# Substitutions in a nanobody against a DUF4412 protein

The target is a DUF4412 domain-containing protein from Alcaligenaceae: MNHLSLAMRAVLLTVTLSPLYAWAAGTATITIGGDSNTMSWLNSNTIRFDMPSTDGSYMISRDGKAYMVSTEAAGGMPPVMEIGGMMQGFSEAVNSDEGGKTSPLAMRITAINAIGKKETVAGIDGEVYELTTTDQQGKSQTMQAVLTDDPLAIEMTDAYLALSETMVGAERVAEFKNALSEGKRGLLRMGDDMVVQSIAANPPTADSFELPSKPVNMGDMMRKMMKQSQ

The starting nanobody is: QVQLVESGGGLVQAGGSLRLSCAASRSNVRIISFGWYRQAPGKQRELVADINIKGSTNYADSVKGRFTIARDNAKNTAYLQMNSLKPEDTAVYYCNAFRYNGVPGWLWGQGTQVTVSS

Predicted complex (target, then binder):
């Protein structure tokens, strides 16, 4: 009994002191809501998301906060804005699932079942699952997802969820992770709403993740811009 | 992919009214906020009004009491009702939107001319 208790204590101590795995870091091209985007990451605290379908904006997630970096488009907006505070104020609207349409995290997944089919996405072999989703009115529908145990796809998924946590909150991300816990953890496709187009262990240099200037709070910036219109 | 389409501009006499519309071209995106901006010749672009997804609004002091912003979330459309128009309101009016569909981002319309004659 004492030897088993000591061995269990040693194993638990070793597990708590060791990281689960080292991050390979990478870049992925992901279609979300019909728009092509590029996500790059070093780890869960250092993420860049390029959105060419916007005014050349990109996002940096760093140290638990999300920043929008913009060229100065029309209207004289500051180049770097912290956006997580505004998104937190609208978390119910952001997280609502209006028929499972526009964002993986807007869906409330209530069931996940393997259907015994395989699908290759971005050159990565995955398994097809049927997801049951429910909107805020309790209406259910189904969609397919392709999940994989490929380590780089898992890392990409973890990076995307870490980025999303700064905007939709930790509880919603945990609900999403828990809903997928009976499947493989790497998300390659979720219906037509999200599809990985490419993925590689080739991150840009660390300088690409630096903020180019001091961030401004988005709510404070909007109030300031309205006063300047006088 | 997603576009903002403005309409409703034109020529109007001082004291008159116009209603601008701004519609997102797709319904599969969530618009967190809409904003109307304007730029008169030789002036910097200025924010006129904004409205968030919960319906909360802000207005520039120069338009308070004359302009009303509204949104229709089902149609992804914002409206700017402009009453008691003045020659000083003459400008190109631009819609913008902050959207989220798993990825946040700004969208801008191409602008619509409003001309208020004396």
């Amino acid at each position: 009994m004492n030897h088993l208790s000591l061995a269990m204590r040693a194993v638990l101590l070793t597990v708590t002191l060791s990281p689960l795995y080292a991050w390979a870091a990478g870049t992925a091209t992901i279609t979300i809501g019909g728009d092509s985007n590029t996500m790059s990451w070093l780890n869960s605290n250092t993420i860049r998301f390029d959105m060419p379908s916007t005014d050349g904006s990109y996002m940096i997630s760093r140290d638990g906060k999300a920043y929008m970096v913009s060229t100065e488009a029309a209207g004289g907006m500051p180049p770097v804005m912290e956006i997580g505070g505004m998104m937190q104020g609208f978390s119910e609207a952001v997280n609502s699932d209006e028929g499972g349409k526009t964002s993986p995290l807007a869906m409330r997944i209530t069931a996940i079942n393997a259907i015994g089919k395989k699908e290759t996405v971005a050159g990565i072999d995955g398994e097809v699952y049927e997801l049951t989703t429910t909107d805020q009115q309790g209406k259910s529908q189904t969609m397919q997802a392709v999940l994989t145990d490929d380590p780089l796809a898992i890392e990409m998924t973890d990076a995307y969820l870490a980025l999303s946590e700064t905007m939709v909150g930790a509880e919603r991300v945990a609900e999403f992770k828990n809903a997928l816990s009976e499947g493989k953890r790497g998300l390659l496709r979720m219906g037509d709403d999200m599809v990985v187009q490419s993925i590689a262990a080739n991150p840009p240099t660390a300088d690409s993740f630096e903020l180019p200037s001091k961030p401004v709070n988005m709510g404070d910036m909007m109030r300031k811009m309205m006063k300047q219109s006088q | 992919q997603v576009q903002l389409v403005e309409s409703g501009g034109g020529l109007v006499q001082a004291g008159g009214s116009l209603r601008l519309s701004c519609a997102a071209s797709r319904s599969n995106v969530r618009i967190i906020s809409f904003g109307w901006y304007r730029q008169a010749p030789g002036k910097q672009r200025e924010l006129v009004a904004d409205i968030n997804i919960k319906g909360s609004t802000n207005y520039a002091d120069s338009v308070k009491g004359r302009f009303t912003i509204a949104r229709d979330n089902a149609k992804n459309t914002a409206y700017l009702q402009m009453n008691s128009l003045k020659p000083e309101d003459t400008a190109v009016y631009y819609c913008n939107a902050f959207r989220y569909n798993g990825v946040p981002g700004w969208l801008w319309g191409q602008g619509t001319q409003v001309t208020v004659s004396s």

The site is rich in methionine. Target helices contribute Met86, Met87, Phe90 and Met167, strands add Ile32, Phe49 and Met68, and Asp35, Glu98 and Asp193 supply negative charge. Numbering is sequential along each chain, not by an antibody scheme. All structures and binding outcomes here are computed, not measured.

## N101H, G102Y and V103Y

In the binder's CDR3, Asn101 hydrogen-bonds to the backbone of target Ile32, the Gly102 backbone bonds to target Tyr160, and Val103 rests against target Ile32, Phe49 and Met51. For this mutant, the model expects binding to hold roughly steady, so the starting design remains the incumbent.

His101 bonds to target Asp193 and both tyrosines find packing partners, but CDR2 loses contacts with target Gly89 and Phe90. The gains and losses may cancel.

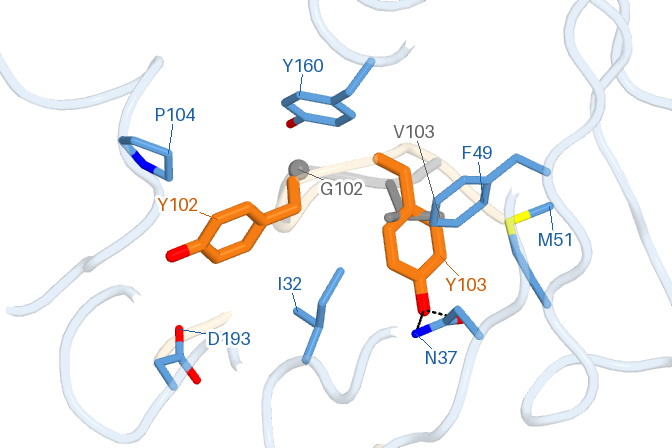
G102Y and V103Y near target Ile32, Phe49 and Tyr160, with old side chains gray, new ones orange and target residues blue. Each close-up shows one of several predicted models, with close polar atoms joined by dashes; the text goes by what most predictions agree on, which may be fewer bonds.

## R30Q, Y59L and V103E

Arg30 in CDR1 forms a salt bridge with target Glu98, Tyr59 in CDR2 grazes target Met226, and Val103 occupies its hydrophobic patch. Predicted binding is severely impaired.

No reliable pose emerges. Burying glutamate beside target Phe49 is a plausible cause, though the substitution is not isolated.

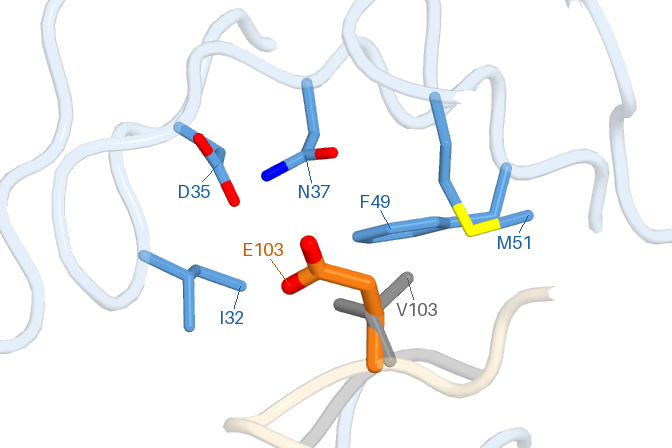
V103E beside target Ile32, Phe49 and Met51.

## R30Y

Only Arg30 changes, giving up its bonds to target Ser96 and Glu98. From what the model says, R30Y likely has little effect on binding, and the incumbent stays.

The ring lies against target Phe90 and Ser103, apparently an even trade of polar contacts for packing.

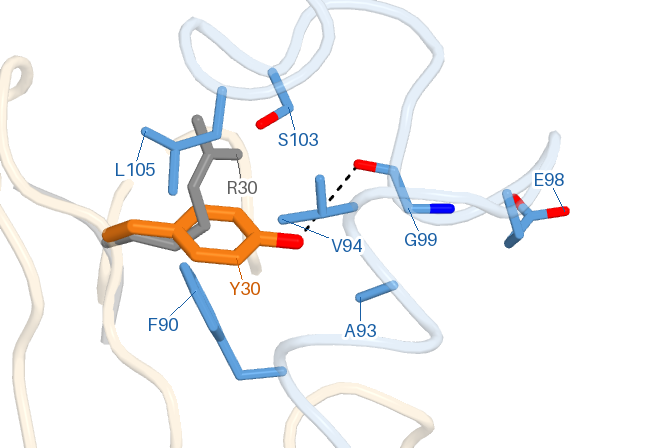
R30Y with target Phe90, Glu98 and Ser103.

## V103I, P104A and W106F

Val103 changes with two CDR3 neighbors: Pro104, which touches target Met59, Met68, Ile83 and Met167, and Trp106, which sits among target Met77, Met81, Met218 and Met222. Per the model, the combination probably boosts affinity, and it becomes the incumbent.

Ile103 now reaches target Met59, Leu163 and Met167, Ala104 meets target Met87, and Phe106 contacts target Met68, Met81 and Met218. Redistributing hydrophobic bulk may seat the loop better, but no single substitution can take the credit.

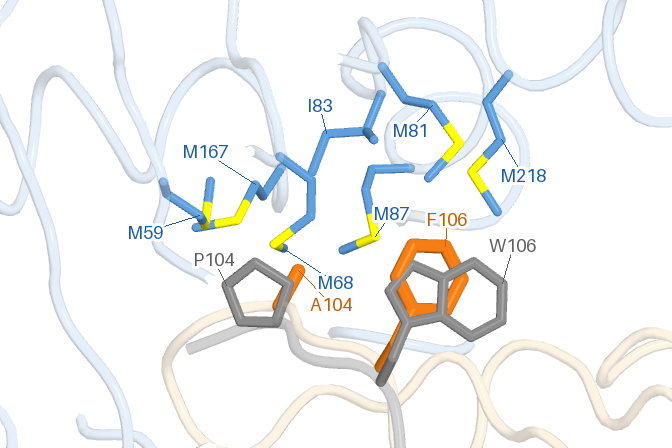
W106F and P104A among target Met68, Met81, Met87 and Met218.

## S33L, N101G and G105P

Ser33 in CDR1 and Gly105 in CDR3 brush target Met86 and Met68, respectively, while Asn101 now bonds to target Asp35. This mutant's predicted affinity seems far lower than the incumbent's.

The model cannot place it convincingly. Removing a hydrogen bond while moving the loop's flexible and rigid points could disturb CDR3.

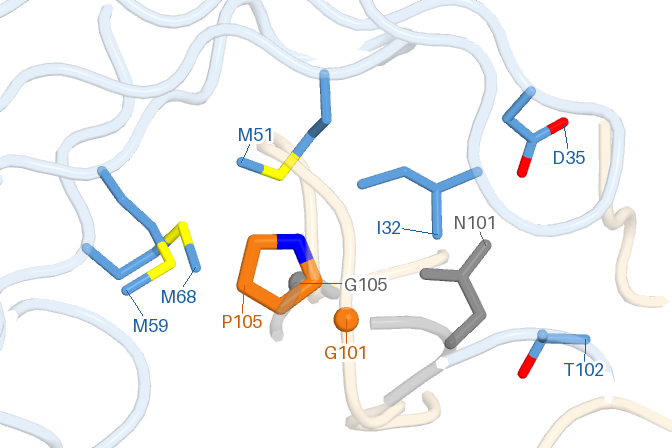
N101G and G105P laid onto the incumbent's pose, near target Asp35 and Met68.

## R30K, I32D and I103V

Arg30 bonds to the target backbone at Ala93 and Glu98, binder Ile32 covers target Phe90 and Val94, and Ile103 fills the patch around target Phe49. Taken together, these substitutions appear to disfavor binding strongly in the model.

There is no dependable pose to inspect. Valine already served at 103 and lysine keeps the charge at 30, so suspicion falls on the aspartate facing a nonpolar surface.

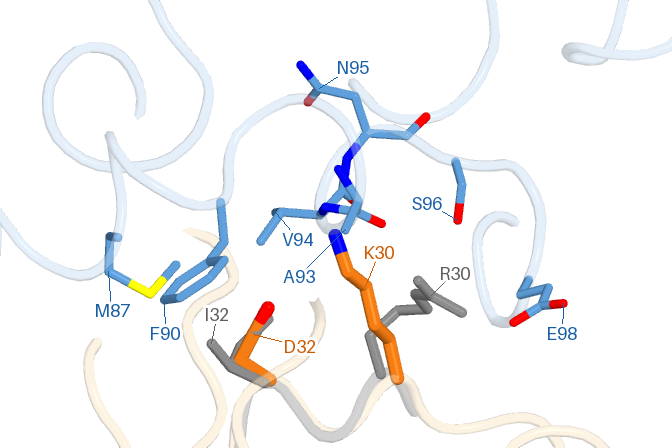
R30K and I32D laid onto the incumbent's pose, beside target Phe90, Val94 and Glu98.

## R99G

Arg99 in CDR3 only skims target Asp35, Met51 and Pro52. For R99G, the model expects binding to fall sharply.

The complex becomes uncertain, which such light contacts do not explain. Glycine may loosen the loop, or the charge may matter near target Asp35.

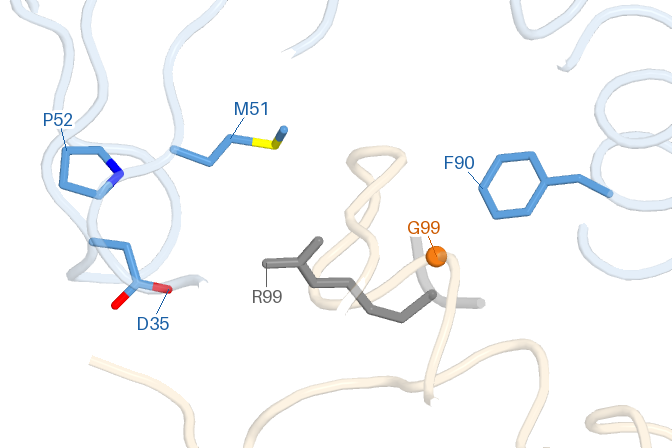
R99G near target Asp35, Met51 and Pro52.

## R30W

Arg30, still bonded to the backbone of target Ala93 and Glu98, becomes tryptophan. Predicted binding is improved, and this mutant takes over as incumbent.

Trp30 spreads across target Phe90, Val94, Asp97 and Lys101, while the neighboring CDR1 backbone gains bonds to target Lys101 and Thr102. The larger ring may cover this surface better than tyrosine did, although tyrosine was tried with a different CDR3.

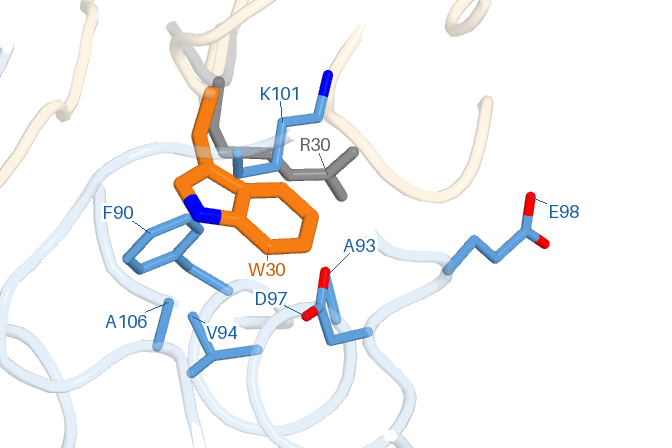
R30W with target Phe90, Val94, Asp97 and Lys101.

## R26M, K54I and N101F

Arg26 in CDR1 pairs with target Asp35, Lys54 in CDR2 grazes target Gly89 and Glu92, and Asn101 bonds to target Ile32 and Asp35. From what the model says, this set likely diminishes binding greatly.

It yields no trustworthy pose. Stripping both polar partners from target Asp35 may contribute.

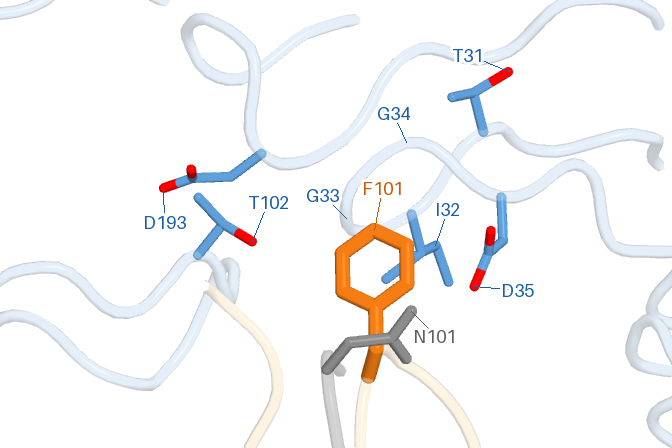
N101F laid onto the incumbent's pose, near target Ile32, Asp35 and Asp193.

## K54Y, Y59F and I103Y

Lys54 and Tyr59 in CDR2 hardly reach the target, whereas Ile103 presses against target Phe49 and Leu163. Per the model, the mutant probably lowers affinity substantially.

Its placement is unresolved. Crowding at 103 is possible, but tyrosine was tolerated there in the first mutant, so the altered loop or the CDR2 substitutions probably matter.

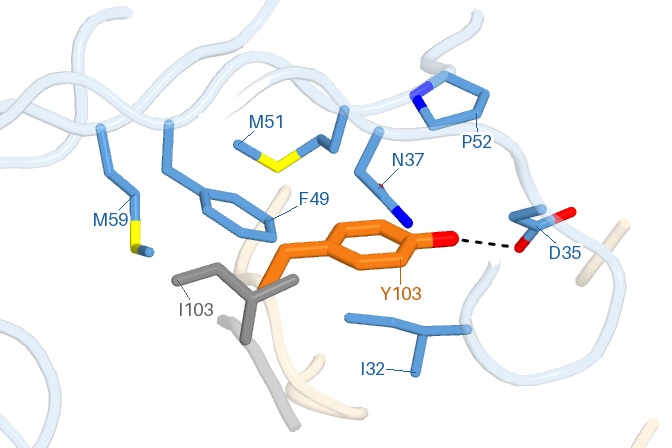
I103Y among target Phe49, Met51 and Met59.

## S27W, V29E and A104Y

Ser27 and Val29 in CDR1 bond through their backbones to target Lys101, and Ala104 touches target Met167. Computed affinity comes out far below the incumbent's.

No convincing complex forms in the model. Tyrosine may overfill the space at 104, or the other substitutions may distort CDR1.

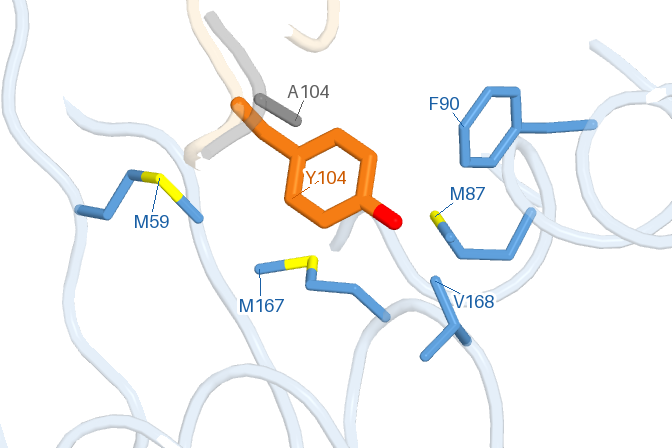
A104Y beside target Met87, Phe90 and Met167.

## N28D, S33I and N101Y

Asn28 in CDR1 makes backbone bonds with target Thr102, Ser33 brushes target Met86, and Asn101 bonds to target Ile32 and Asp35. As a group, these substitutions appear to favor binding in the model, and all are carried forward.

Ile33 settles against target Met86. Tyr101 lies along target Ile32, Gly33, Ser103 and Pro104 and bonds to target Asp193. Asp28 makes little contact, and binder Arg26 loses its salt bridge. The added packing plausibly outweighs these losses, and tyrosine offers a hydroxyl that phenylalanine lacks, though individual contributions remain unknown.

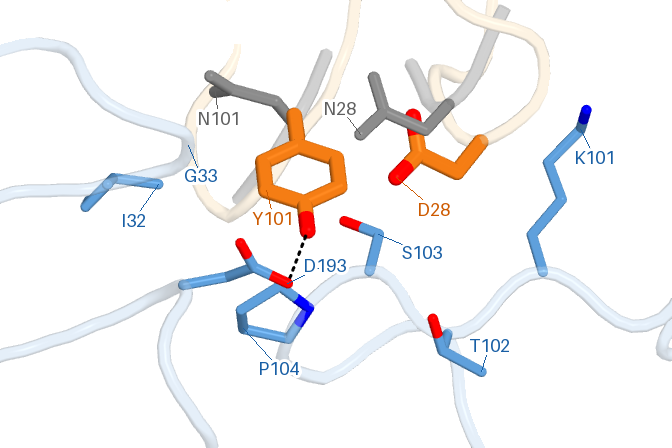
N101Y and N28D with target Ile32, Thr102, Pro104 and Asp193.

## Y100K

Tyr100 in CDR3 nestles against target Phe90, Met167 and Val168 and bonds to the backbone of target Pro104. For Y100K, the model expects binding to drop steeply.

No credible pose remains. Lysine presumably sacrifices the ring's packing while bringing charge into a hydrophobic pocket.

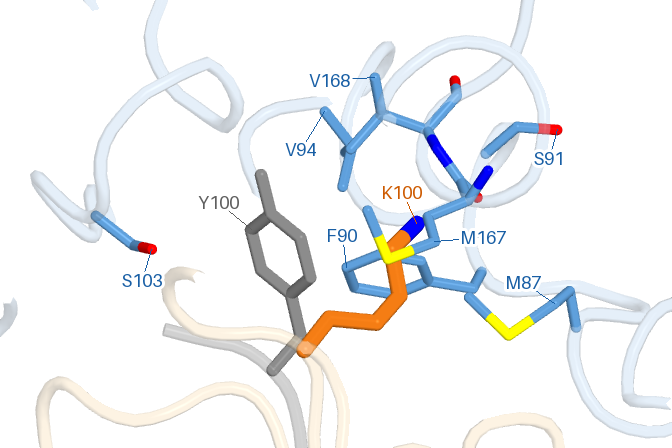
Y100K laid onto the incumbent's pose, among target Phe90, Met167 and Val168.

## I32D, D50N and F98M

Binder Ile32 contacts target Met87 and Phe90, Asp50 in CDR2 skims target Met222, and Phe98 in CDR3 covers target Ile83, Met86 and Met87. Predicted binding is heavily impaired.

The model finds no clear arrangement. I32D recurs in a large loss, strengthening the case against charge there, though removing the Phe98 ring could also hurt.

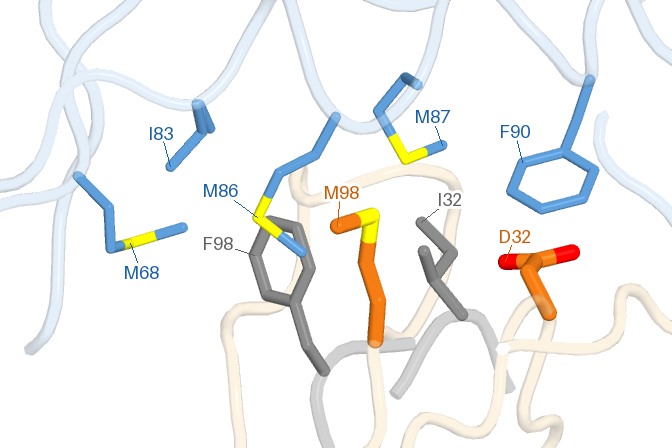
F98M and I32D facing target Ile83, Met86, Met87 and Phe90.

## A104F

Ala104, resting on target Met167, changes alone. From what the model says, A104F likely diminishes binding, so the incumbent stands.

Phe104 adds contacts with target Met59, Ile83, Met87 and Phe90, but binder Ile32 and Phe98 both lose target Met87. The ring seems to gain its contacts at its neighbors' expense.

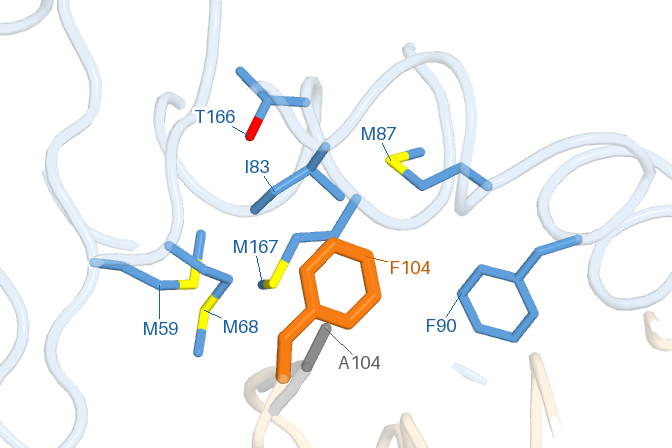
A104F among target Met59, Ile83, Met87, Phe90 and Met167.

## The design with N28D, R30W, S33I, N101Y, V103I, P104A and W106F

The best design overall is: QVQLVESGGGLVQAGGSLRLSCAASRSDVWIIIFGWYRQAPGKQRELVADINIKGSTNYADSVKGRFTIARDNAKNTAYLQMNSLKPEDTAVYYCNAFRYYGIAGFLWGQGTQVTVSS

It is predicted to bind far better than the starting nanobody, with moderate confidence in the modelled interface.

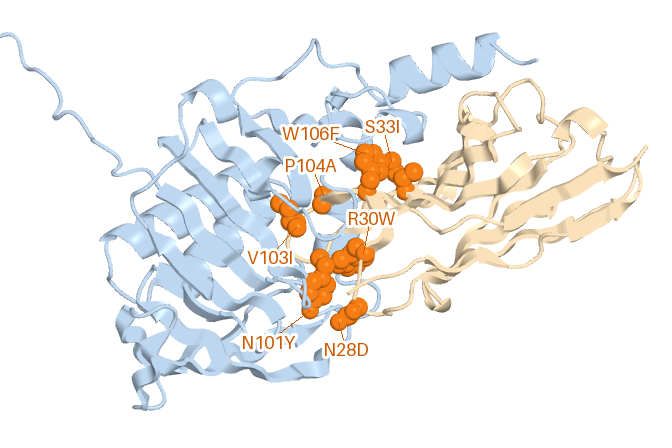
The final complex, with the target pale blue, the binder pale orange and side chains that differ from the start as orange spheres.

## What this target wants

The predictions favor hydrophobic coverage by CDR1 and CDR3. Binder Trp30, Ile32, Ile33 and Phe98 cover the stretch from target Ile83 to Val94, while Tyr100 bridges target Phe90 and Met167. Single substitutions support tryptophan at 30, tyrosine at 100, a small residue at 104, and keeping Arg99 despite its sparse contacts.

Evidence from combined substitutions favors an aliphatic residue at 103, phenylalanine at 106 among the target's methionines, and a hydrogen-bonding ring at 101 facing target Asp193.

The predictions argue against lysine at 100, glycine at 99 and aromatic bulk at 104, and less directly against acidic residues at 32 or 103. Larger side chains seem to help only where they leave the central packing intact.